Mutating a nanobody against a Sigma-70-like protein

The target is a Sigma-70-like protein from Dinghuibacter, possibly a single domain of it.

Target sequence: MPDGQLVALLVKGDFAAYGQLIRRHQLLINKLGFVLTGDRKRASELVVATLMVLWTEREKVKDTIPFPCYLLELIVRLHKRNPPYLSDN

Starting nanobody, numbered sequentially rather than by an antibody scheme: QVQLVETGGGLVQAGGSLRLSCATSGFLGNLFFAGWYRQAPGKERELVASIIVGVLIIYADSVKGRFTISRDNAKNTISLEMNSLKPDDTAVYYCNIRLPKDVNRSNWGQGTQVTVSS

A model of the two together, with the target as the first chain:
């Protein structure tokens, strides 16, 4: 199934489509996390945060650009914010 | 709204094993994001293992090959099987779960102490 079809399902809350997109692009996401942080521990934490935000903001996923480009925009945005996007404590 | 209960901590000799469990008192169903974190005295809390149910498992490098995170199919629980324990694994271990309806709110348990003696 092409990324575009999976994104359409993701936007509608389809968890299986979410999983397929992540598995398909897992190497890219992991590489981006490491390139941005320079540290495998910090990279893993950034990747987890990015995947959480992908789900929470799924209705905002852009269908006008390739999904890998959206992932890049998202992980860079989260990395630049420095404080966690998620309100943990 | 979900309450978490960590169990399975204790004192163990180096090379030993423990199994931690994280049970929820709330929703019995799909967990989107769950993980185990640990905090040793004087250190920051760090990710040990994370599971996105049905999607992906991530381990910290320091525990890879020794620890296994899993979901119990018969129960709505997340477990951490810890083998070949080292004194450096000594910490309070916390379960963390984020639910689909409240992903911005992290649910933490009180933690369970794991102490590994040499």
């Amino acid at each position: 199934m092409p990324d575009g079809q999976l994104v359409a399902l993701l936007v509608k809350g389809d968890f299986a489509a979410y999983g397929q997109l992540i598995r398909r692009h897992q190497l890219l996401i992991n590489k981006l996390g490491f390139v941005l942080t320079g540290d495998r521990k910090r990279a893993s934490e950034l990747v987890v945060a990015t995947l959480m935000v992908l789900w929470t903001e799924r209705e905002k996923v852009k269908d006008t650009i390739p999904f890998p480009c959206y992932l890049l925009e998202l992980i860079v945005r989260l990395h630049k914010r420095n404080p966690p996007y998620l309100s943990d404590n | 709204q979900v309450q978490l209960v960590e169990t399975g901590g204790g004192l163990v000799q180096a090379g030993g094993s423990l199994r931690l469990s994280c049970a929820t008192s709330g929703f019995l169903g799909n967990l989107f994001f769950a993980g185990w974190y640990r905090q040793a005295p004087g250190k920051e809390r760090e990710l040990v293992a994370s599971i996105i149910v049905g999607v992906l498992i991530i381990y910290a490098d320091s525990v890879k090959g020794r620890f296994t995170i899993s979901r119990d199919n018969a129960k709505n629980t997340i477990s951490l099987e810890m083998n070949s324990l080292k004194p450096d694994d000594t910490a309070v271990y916390y379960c963390n779960i984020r639910l689909p309806k409240d992903v911005n709110r992290s649910n933490w348990g009180q933690g369970t102490q794991v102490t590994v003696s040499s």

All structures and effects here are computed, not measured, and each effect comes from comparing predicted interfaces.

1. Q: What happens when the starting nanobody receives V55K in CDR2, with P100S and V103L in CDR3? A: The candidate is a poorer predicted binder. Neither it nor the start can be placed reliably on the target, so contacts cannot explain the difference. The start remains the working design.

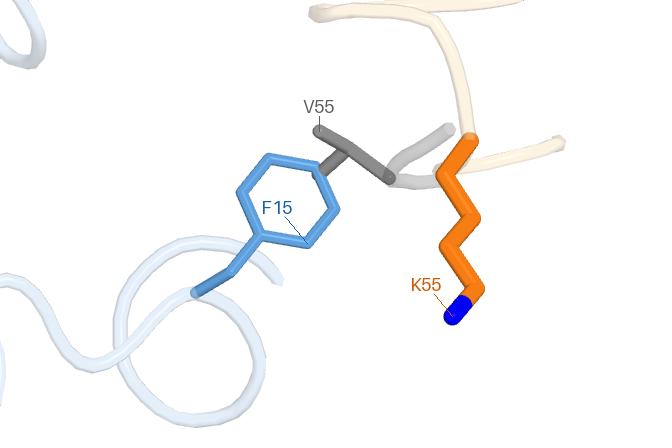
V55K near target F15, with the old binder laid onto the new pose; in close-ups the old side chain is gray, the new one orange and target residues blue. These views use one predicted model apiece and draw its polar contacts as dashes; the discussion ignores those that don't recur across predictions.

2. Q: How does the nanobody fare with L56F in CDR2 and R98L and N104Y in CDR3? A: These mutations are predicted to diminish binding and are dropped. They make the loops more hydrophobic, but the binding position stays uncertain.

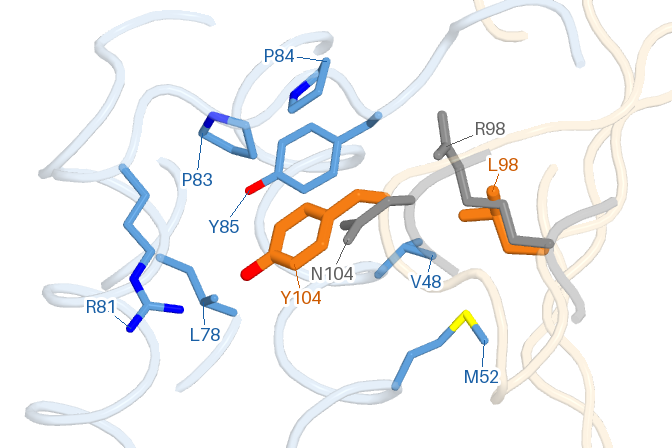
N104Y and R98L with target V48, M52, L78, R81 and P83 to Y85, the old binder laid onto the new pose.

3. Q: What if L56F is combined with R98T and V103F? A: This set is also predicted to be deleterious. Two added aromatic rings yield no dependable model of the complex, and the start is retained.

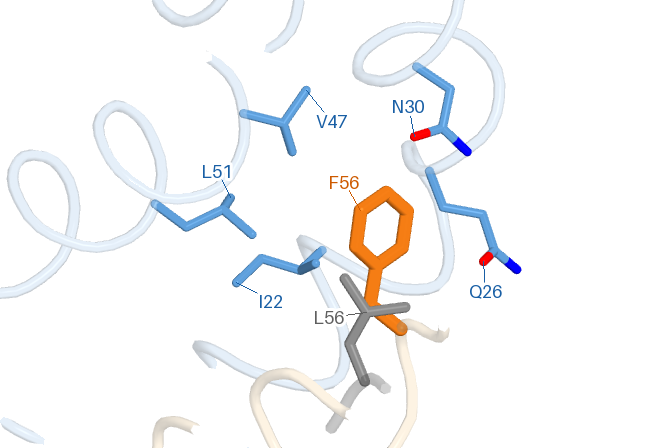
L56F with target I22, Q26, N30, V47 and L51.

4. Q: What do R98F, N104G and S106D, all in CDR3, do? A: They are predicted to diminish binding. The loop trades a positive charge for a negative one, but with the docking still unresolved, no contact can be blamed. None is kept.

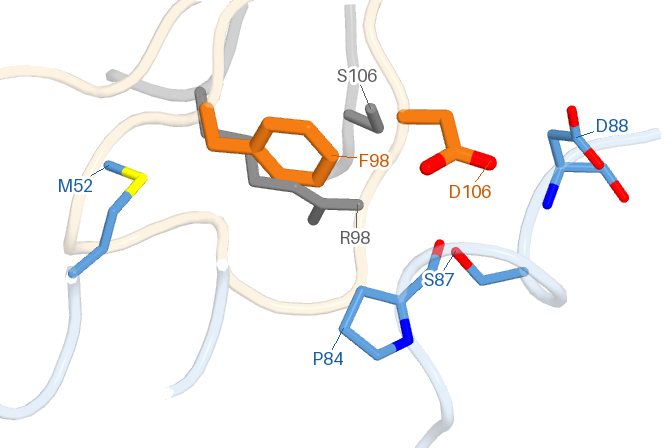
R98F and S106D with target M52, P84, S87 and D88, the old binder laid onto the new pose.

5. Q: What is the effect of L56M, N104G and S106K? A: They are predicted to boost binding greatly, and this candidate becomes the working design. A well-defined complex appears: binder M56 rests against target I22 and Q26, G104 grazes target M52, and K106 hydrogen-bonds to the backbone of target D88. Flexible methionine may fit this helical surface well, but no mutation can take sole credit. N104G was not sufficient in candidate 4.

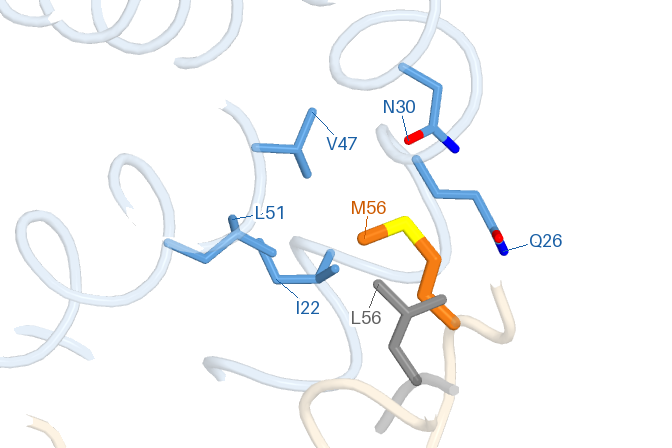
L56M with target I22, Q26, N30, V47 and L51.

6. Q: How do F32L in CDR1, I58M and P100V compare with the working design? A: They make a much poorer predicted binder and are discarded. Binder F32 lies against target Y18, L51 and M52; leucine gives up L51 and meets W55. Valine at 100 still touches target F15 and W55 but lacks proline's backbone hydrogen bond to W55. Those losses may outweigh the new contacts of binder M58 with target S44 and V47, and of binder F33 with target M52.

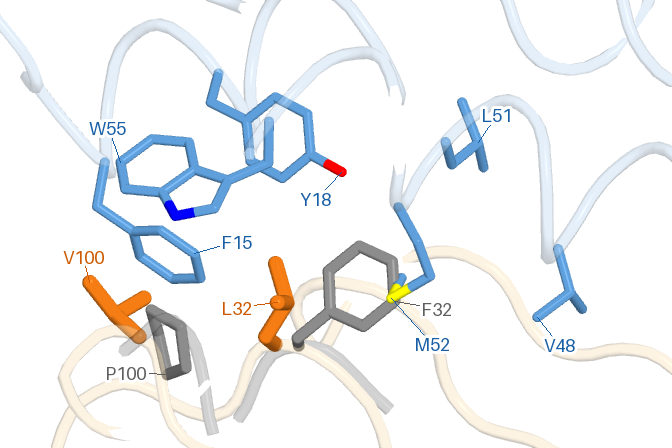
F32L and P100V with target F15, Y18, V48, L51, M52 and W55.

7. Q: What does K106N do by itself? A: It is predicted to be strongly beneficial and joins the working design. Asparagine gives up lysine's hydrogen bond to target D88 and has no lasting partner on the target, while binder V55 gains contact with target G19. The contacts do not explain so large a gain, but they suggest that the D88 bond is dispensable.

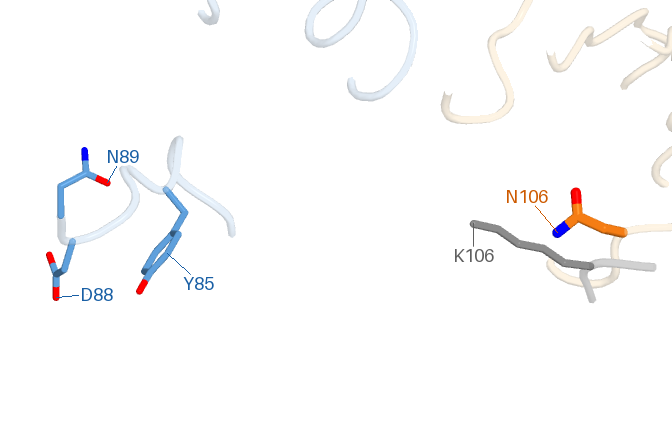
K106N with target Y85, D88 and N89.

8. Q: What follows from F32Y, V55E and V103I? A: The set is predicted to diminish binding sharply and is rejected. The nanobody no longer docks reliably. In the working design, binder F32 meets target Y18, L51 and M52, V55 meets target G19, I22 and R23, and V103 meets target M52. A hydroxyl or carboxylate may be costly to bury in these largely nonpolar contacts, even with R23 nearby, though the effects cannot be separated.

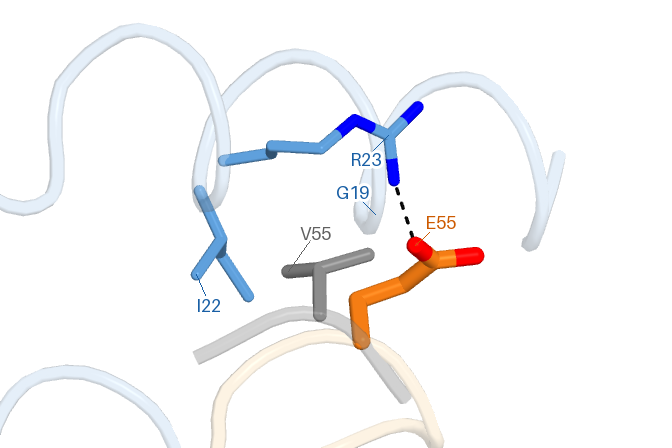
V55E with target G19, I22 and R23.

9. Q: How does the design respond to L31R, V55Y and G104I? A: It becomes a far poorer predicted binder, so the working design stands. Binder R31 only brushes target F15, as leucine did. Y55 keeps target G19 and R23 but loses I22, which binder V53 picks up, and I104 presses on target M52 where glycine made glancing contact. Tyrosine may be too bulky to sit as valine does, but the contacts single out no cause.

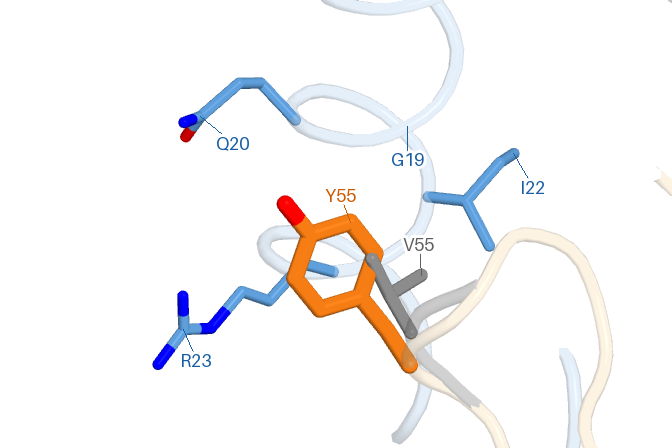
V55Y with target G19, Q20, I22 and R23.

10. Q: What is the effect of V53N alone, in CDR2? A: It is predicted to be strongly deleterious, and valine stays. Both side chains lie against target F15 and Y18, so the likely problem is chemical: asparagine puts a polar amide against aromatic rings with no hydrogen bond to compensate. Other contacts shift too, with binder P100 losing its packing against target W55 while binder V103 and I52 reach target W55 and L51, respectively.

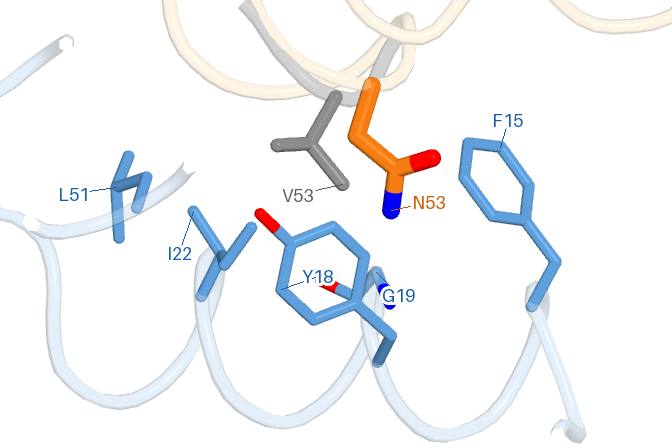
V53N with target F15, Y18, G19, I22 and L51.

11. Q: What about F32M, I52F and I58G? A: Together they are predicted to diminish binding greatly and are not adopted. Binder M32, like leucine earlier, exchanges target L51 for W55. F52 spreads from target V48 onto I22, L51 and M52, while G58 loses isoleucine's light touch on target N30 and S44. Further contacts form elsewhere without rescuing the candidate. The ring at 52 may intrude on space better filled by F32.

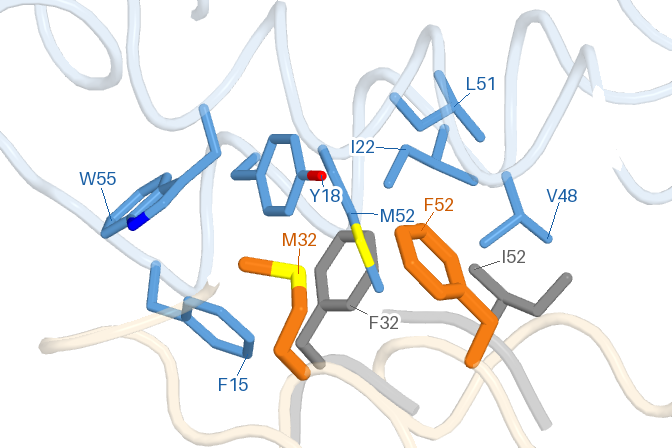
F32M and I52F with target F15, Y18, I22, V48, L51, M52 and W55.

12. Q: How do L28S and N30D in CDR1 perform with V103P? A: They are predicted to boost binding, and all three enter the working design. Binder position 28 has no persistent target contact either way, and D30 lies against target F15 as asparagine did. P103 keeps valine's contact with target M52 and adds T56, while binder M56 gains target V47. Proline may steady CDR3 against the helix, although its contribution is not isolated.

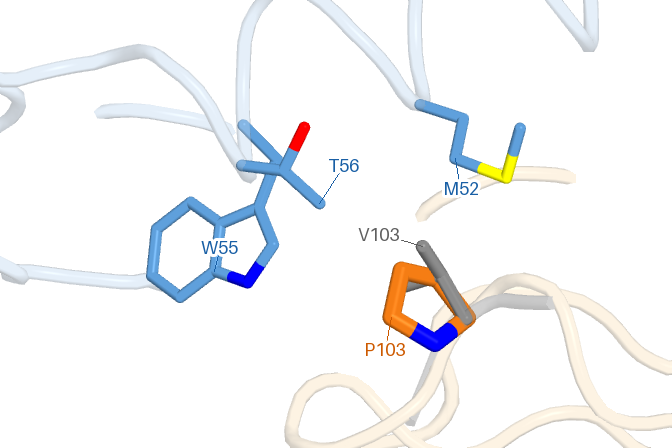
V103P with target M52, W55 and T56.

13. Q: What comes of D30E, L31I and F33I, all in CDR1? A: The candidate is a much poorer predicted binder and is set aside. Binder positions 30 and 31 touch target F15 much as before. The clearer change is at target V48, which I33 scarcely reaches after replacing phenylalanine, and which binder F32 no longer contacts. Leaving this hydrophobic side chain less covered is a plausible cost.

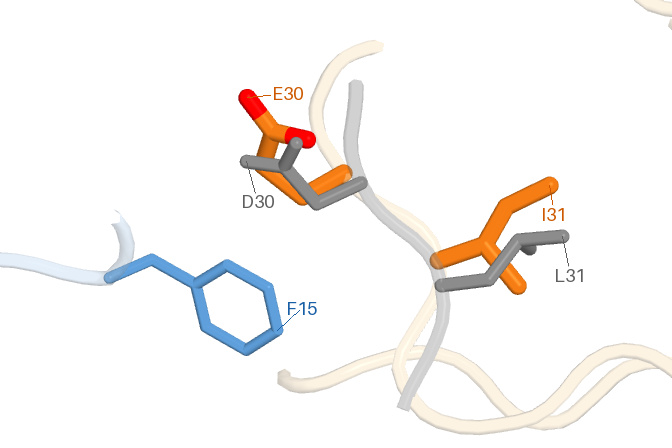
D30E and L31I with target F15.

14. Q: What do I52L, I58R and P100G achieve? A: They are predicted to be about neutral, leaving the working design unchanged. Binder L52 adds target L51 to its V48 contact. R58 keeps target S44, reaches V47, and hydrogen-bonds to target N30 and S44. G100 loses proline's packing against target F15 and W55 but retains the backbone bond to W55. Binder F33 and M56 also lose target V48 and V47, respectively, so gains and losses may cancel.

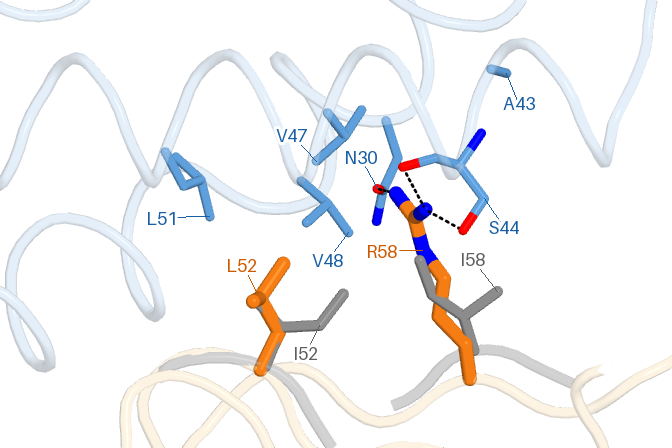
I58R and I52L with target N30, A43, S44, V47, V48 and L51.

15. Q: What does P100G do without the other two? A: It is predicted to leave binding essentially unchanged, and proline is retained. Again the side-chain contacts with target F15 and W55 vanish while the backbone hydrogen bond to W55 survives; binder V53 also gains target I22. This suggests that the backbone at 100 matters more than proline's ring.

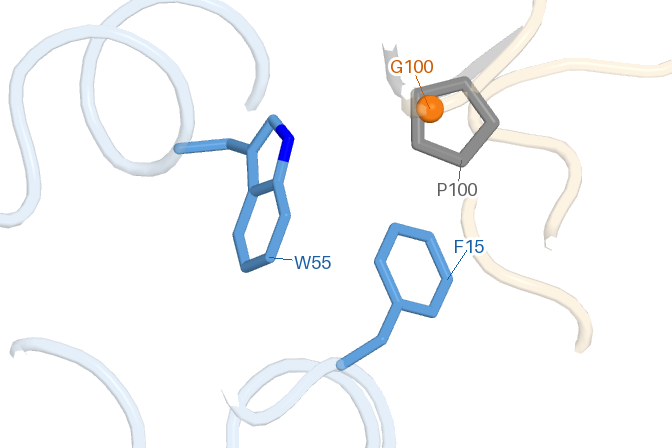
P100G with target F15 and W55.

16. Q: How do F32L, P100F and G104V fare? A: They are predicted to be highly deleterious and are left behind. No trustworthy complex remains. The mutations shrink binder F32, which spans target Y18, V48, L51 and M52, and add bulk at 100 and 104, beside target W55 and M52. Underfilling one site while crowding others could account for the result.

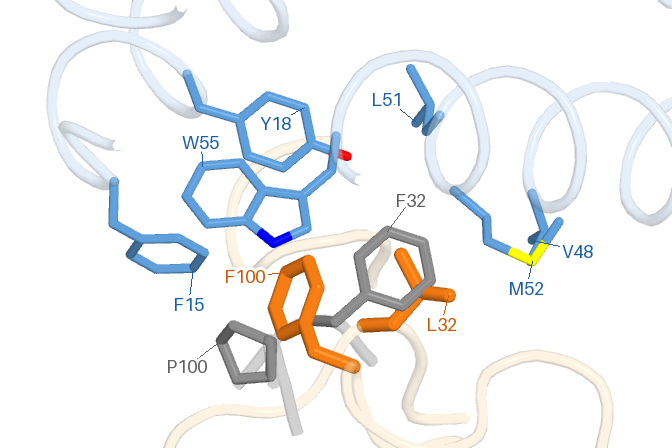
F32L and P100F with target F15, Y18, V48, L51, M52 and W55.

17. Q: What is the result of D30G, F32W and P103L? A: These are predicted to diminish binding severely, so none is carried forward. The nanobody's placement again becomes uncertain. Tryptophan may be too large for the site binder F32 fills. The other mutations remove the side chain beside target F15 and the rigid ring beside target M52 and T56, and either could contribute.

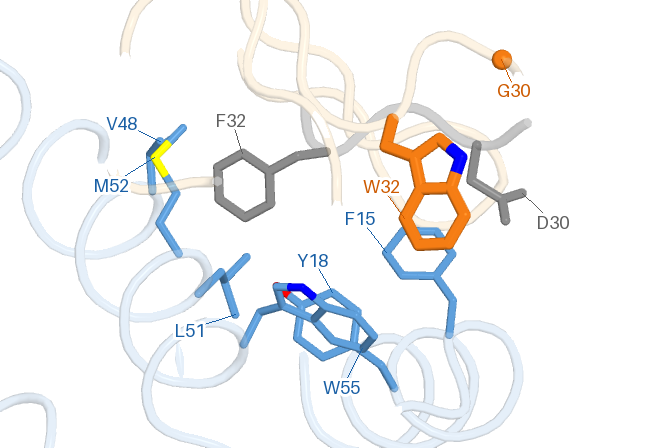
F32W and D30G with target F15, Y18, V48, L51, M52 and W55.

18. Q: What changes with F33L, I58F and G104D? A: The set is predicted to be roughly neutral and is not taken up. Binder L33 preserves the contact with target V48, unlike isoleucine in candidate 13, and D104 sits more firmly against target M52. F58 extends from target S44 to R40 and K41. Binder M56 adds target I29, and the backbone of binder Y59 hydrogen-bonds to target R40. These extra contacts bring no clear advantage.

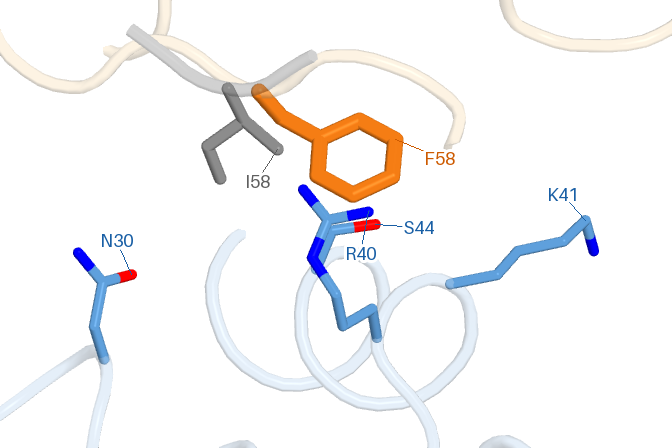
I58F with target N30, R40, K41 and S44.

19. Q: What happens with M56S, P100D and P103A? A: The candidate is a far poorer predicted binder and is not kept. It docks differently: binder S56 just grazes target L51, where methionine lay against target Q26 and V47. D100 has no stable contact, losing target F15 and the bond to W55. A103 only skims target W55 and T56 and loses M52. Smaller or more polar side chains probably leave too little nonpolar surface to hold the earlier arrangement.

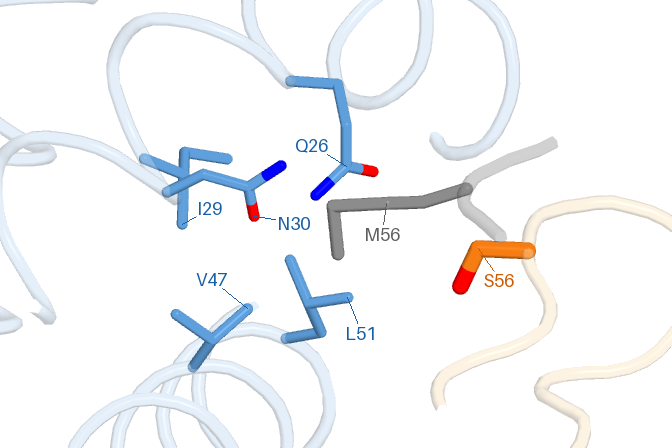
M56S with target Q26, I29, N30, V47 and L51.

The best design overall is candidate 12, a far better predicted binder than the start, with a confidently modelled interface. It carries L28S, N30D, L56M, V103P, N104G and S106N.

Final sequence: QVQLVETGGGLVQAGGSLRLSCATSGFSGDLFFAGWYRQAPGKERELVASIIVGVMIIYADSVKGRFTISRDNAKNTISLEMNSLKPDDTAVYYCNIRLPKDPGRNNWGQGTQVTVSS

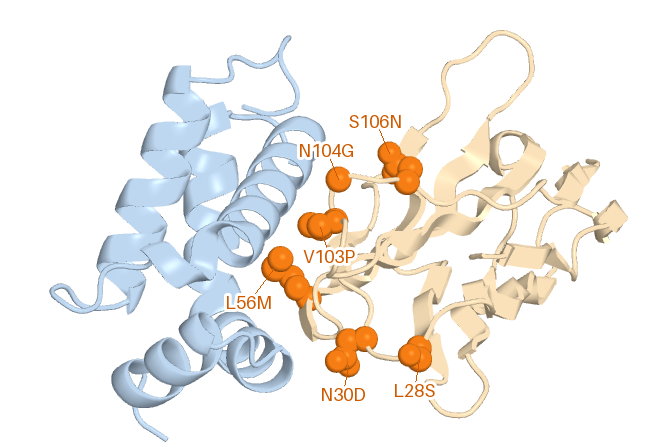
The whole final complex, with the target pale blue, the binder pale orange and side chains that differ from the start as orange spheres.

The predictions favor closely fitted nonpolar side chains on the target's helical face around F15, Y18, I22, V48, L51, M52 and W55. Binder V53 against target F15 and Y18 is the clearest case, since a polar replacement alone is very costly. Phenylalanine is favored at binder 32, across target Y18, V48, L51 and M52: every candidate replacing it fares far worse, though each has other mutations too. Target V48 accepts phenylalanine or leucine at binder 33 and isoleucine or leucine at 52.

Around that core, the models favor compact V55 against target I22 and R23, flexible M56 against target Q26 and V47, and P103 against target M52 and T56, on evidence from combined mutations. Proline or glycine at 100 preserves the backbone bond to target W55, and asparagine is strongly preferred to lysine at 106. At the edges, binder D30 meets target F15, and position 58, by target S44, accommodates isoleucine, arginine or phenylalanine. Framework D61 forms a salt bridge with target R40, with the like charge of binder K64 close by; neither is tested.

The predictions argue against burying polar groups in the hydrophobic core, resizing F32, uncovering target V48, or adding contacts merely to have more of them.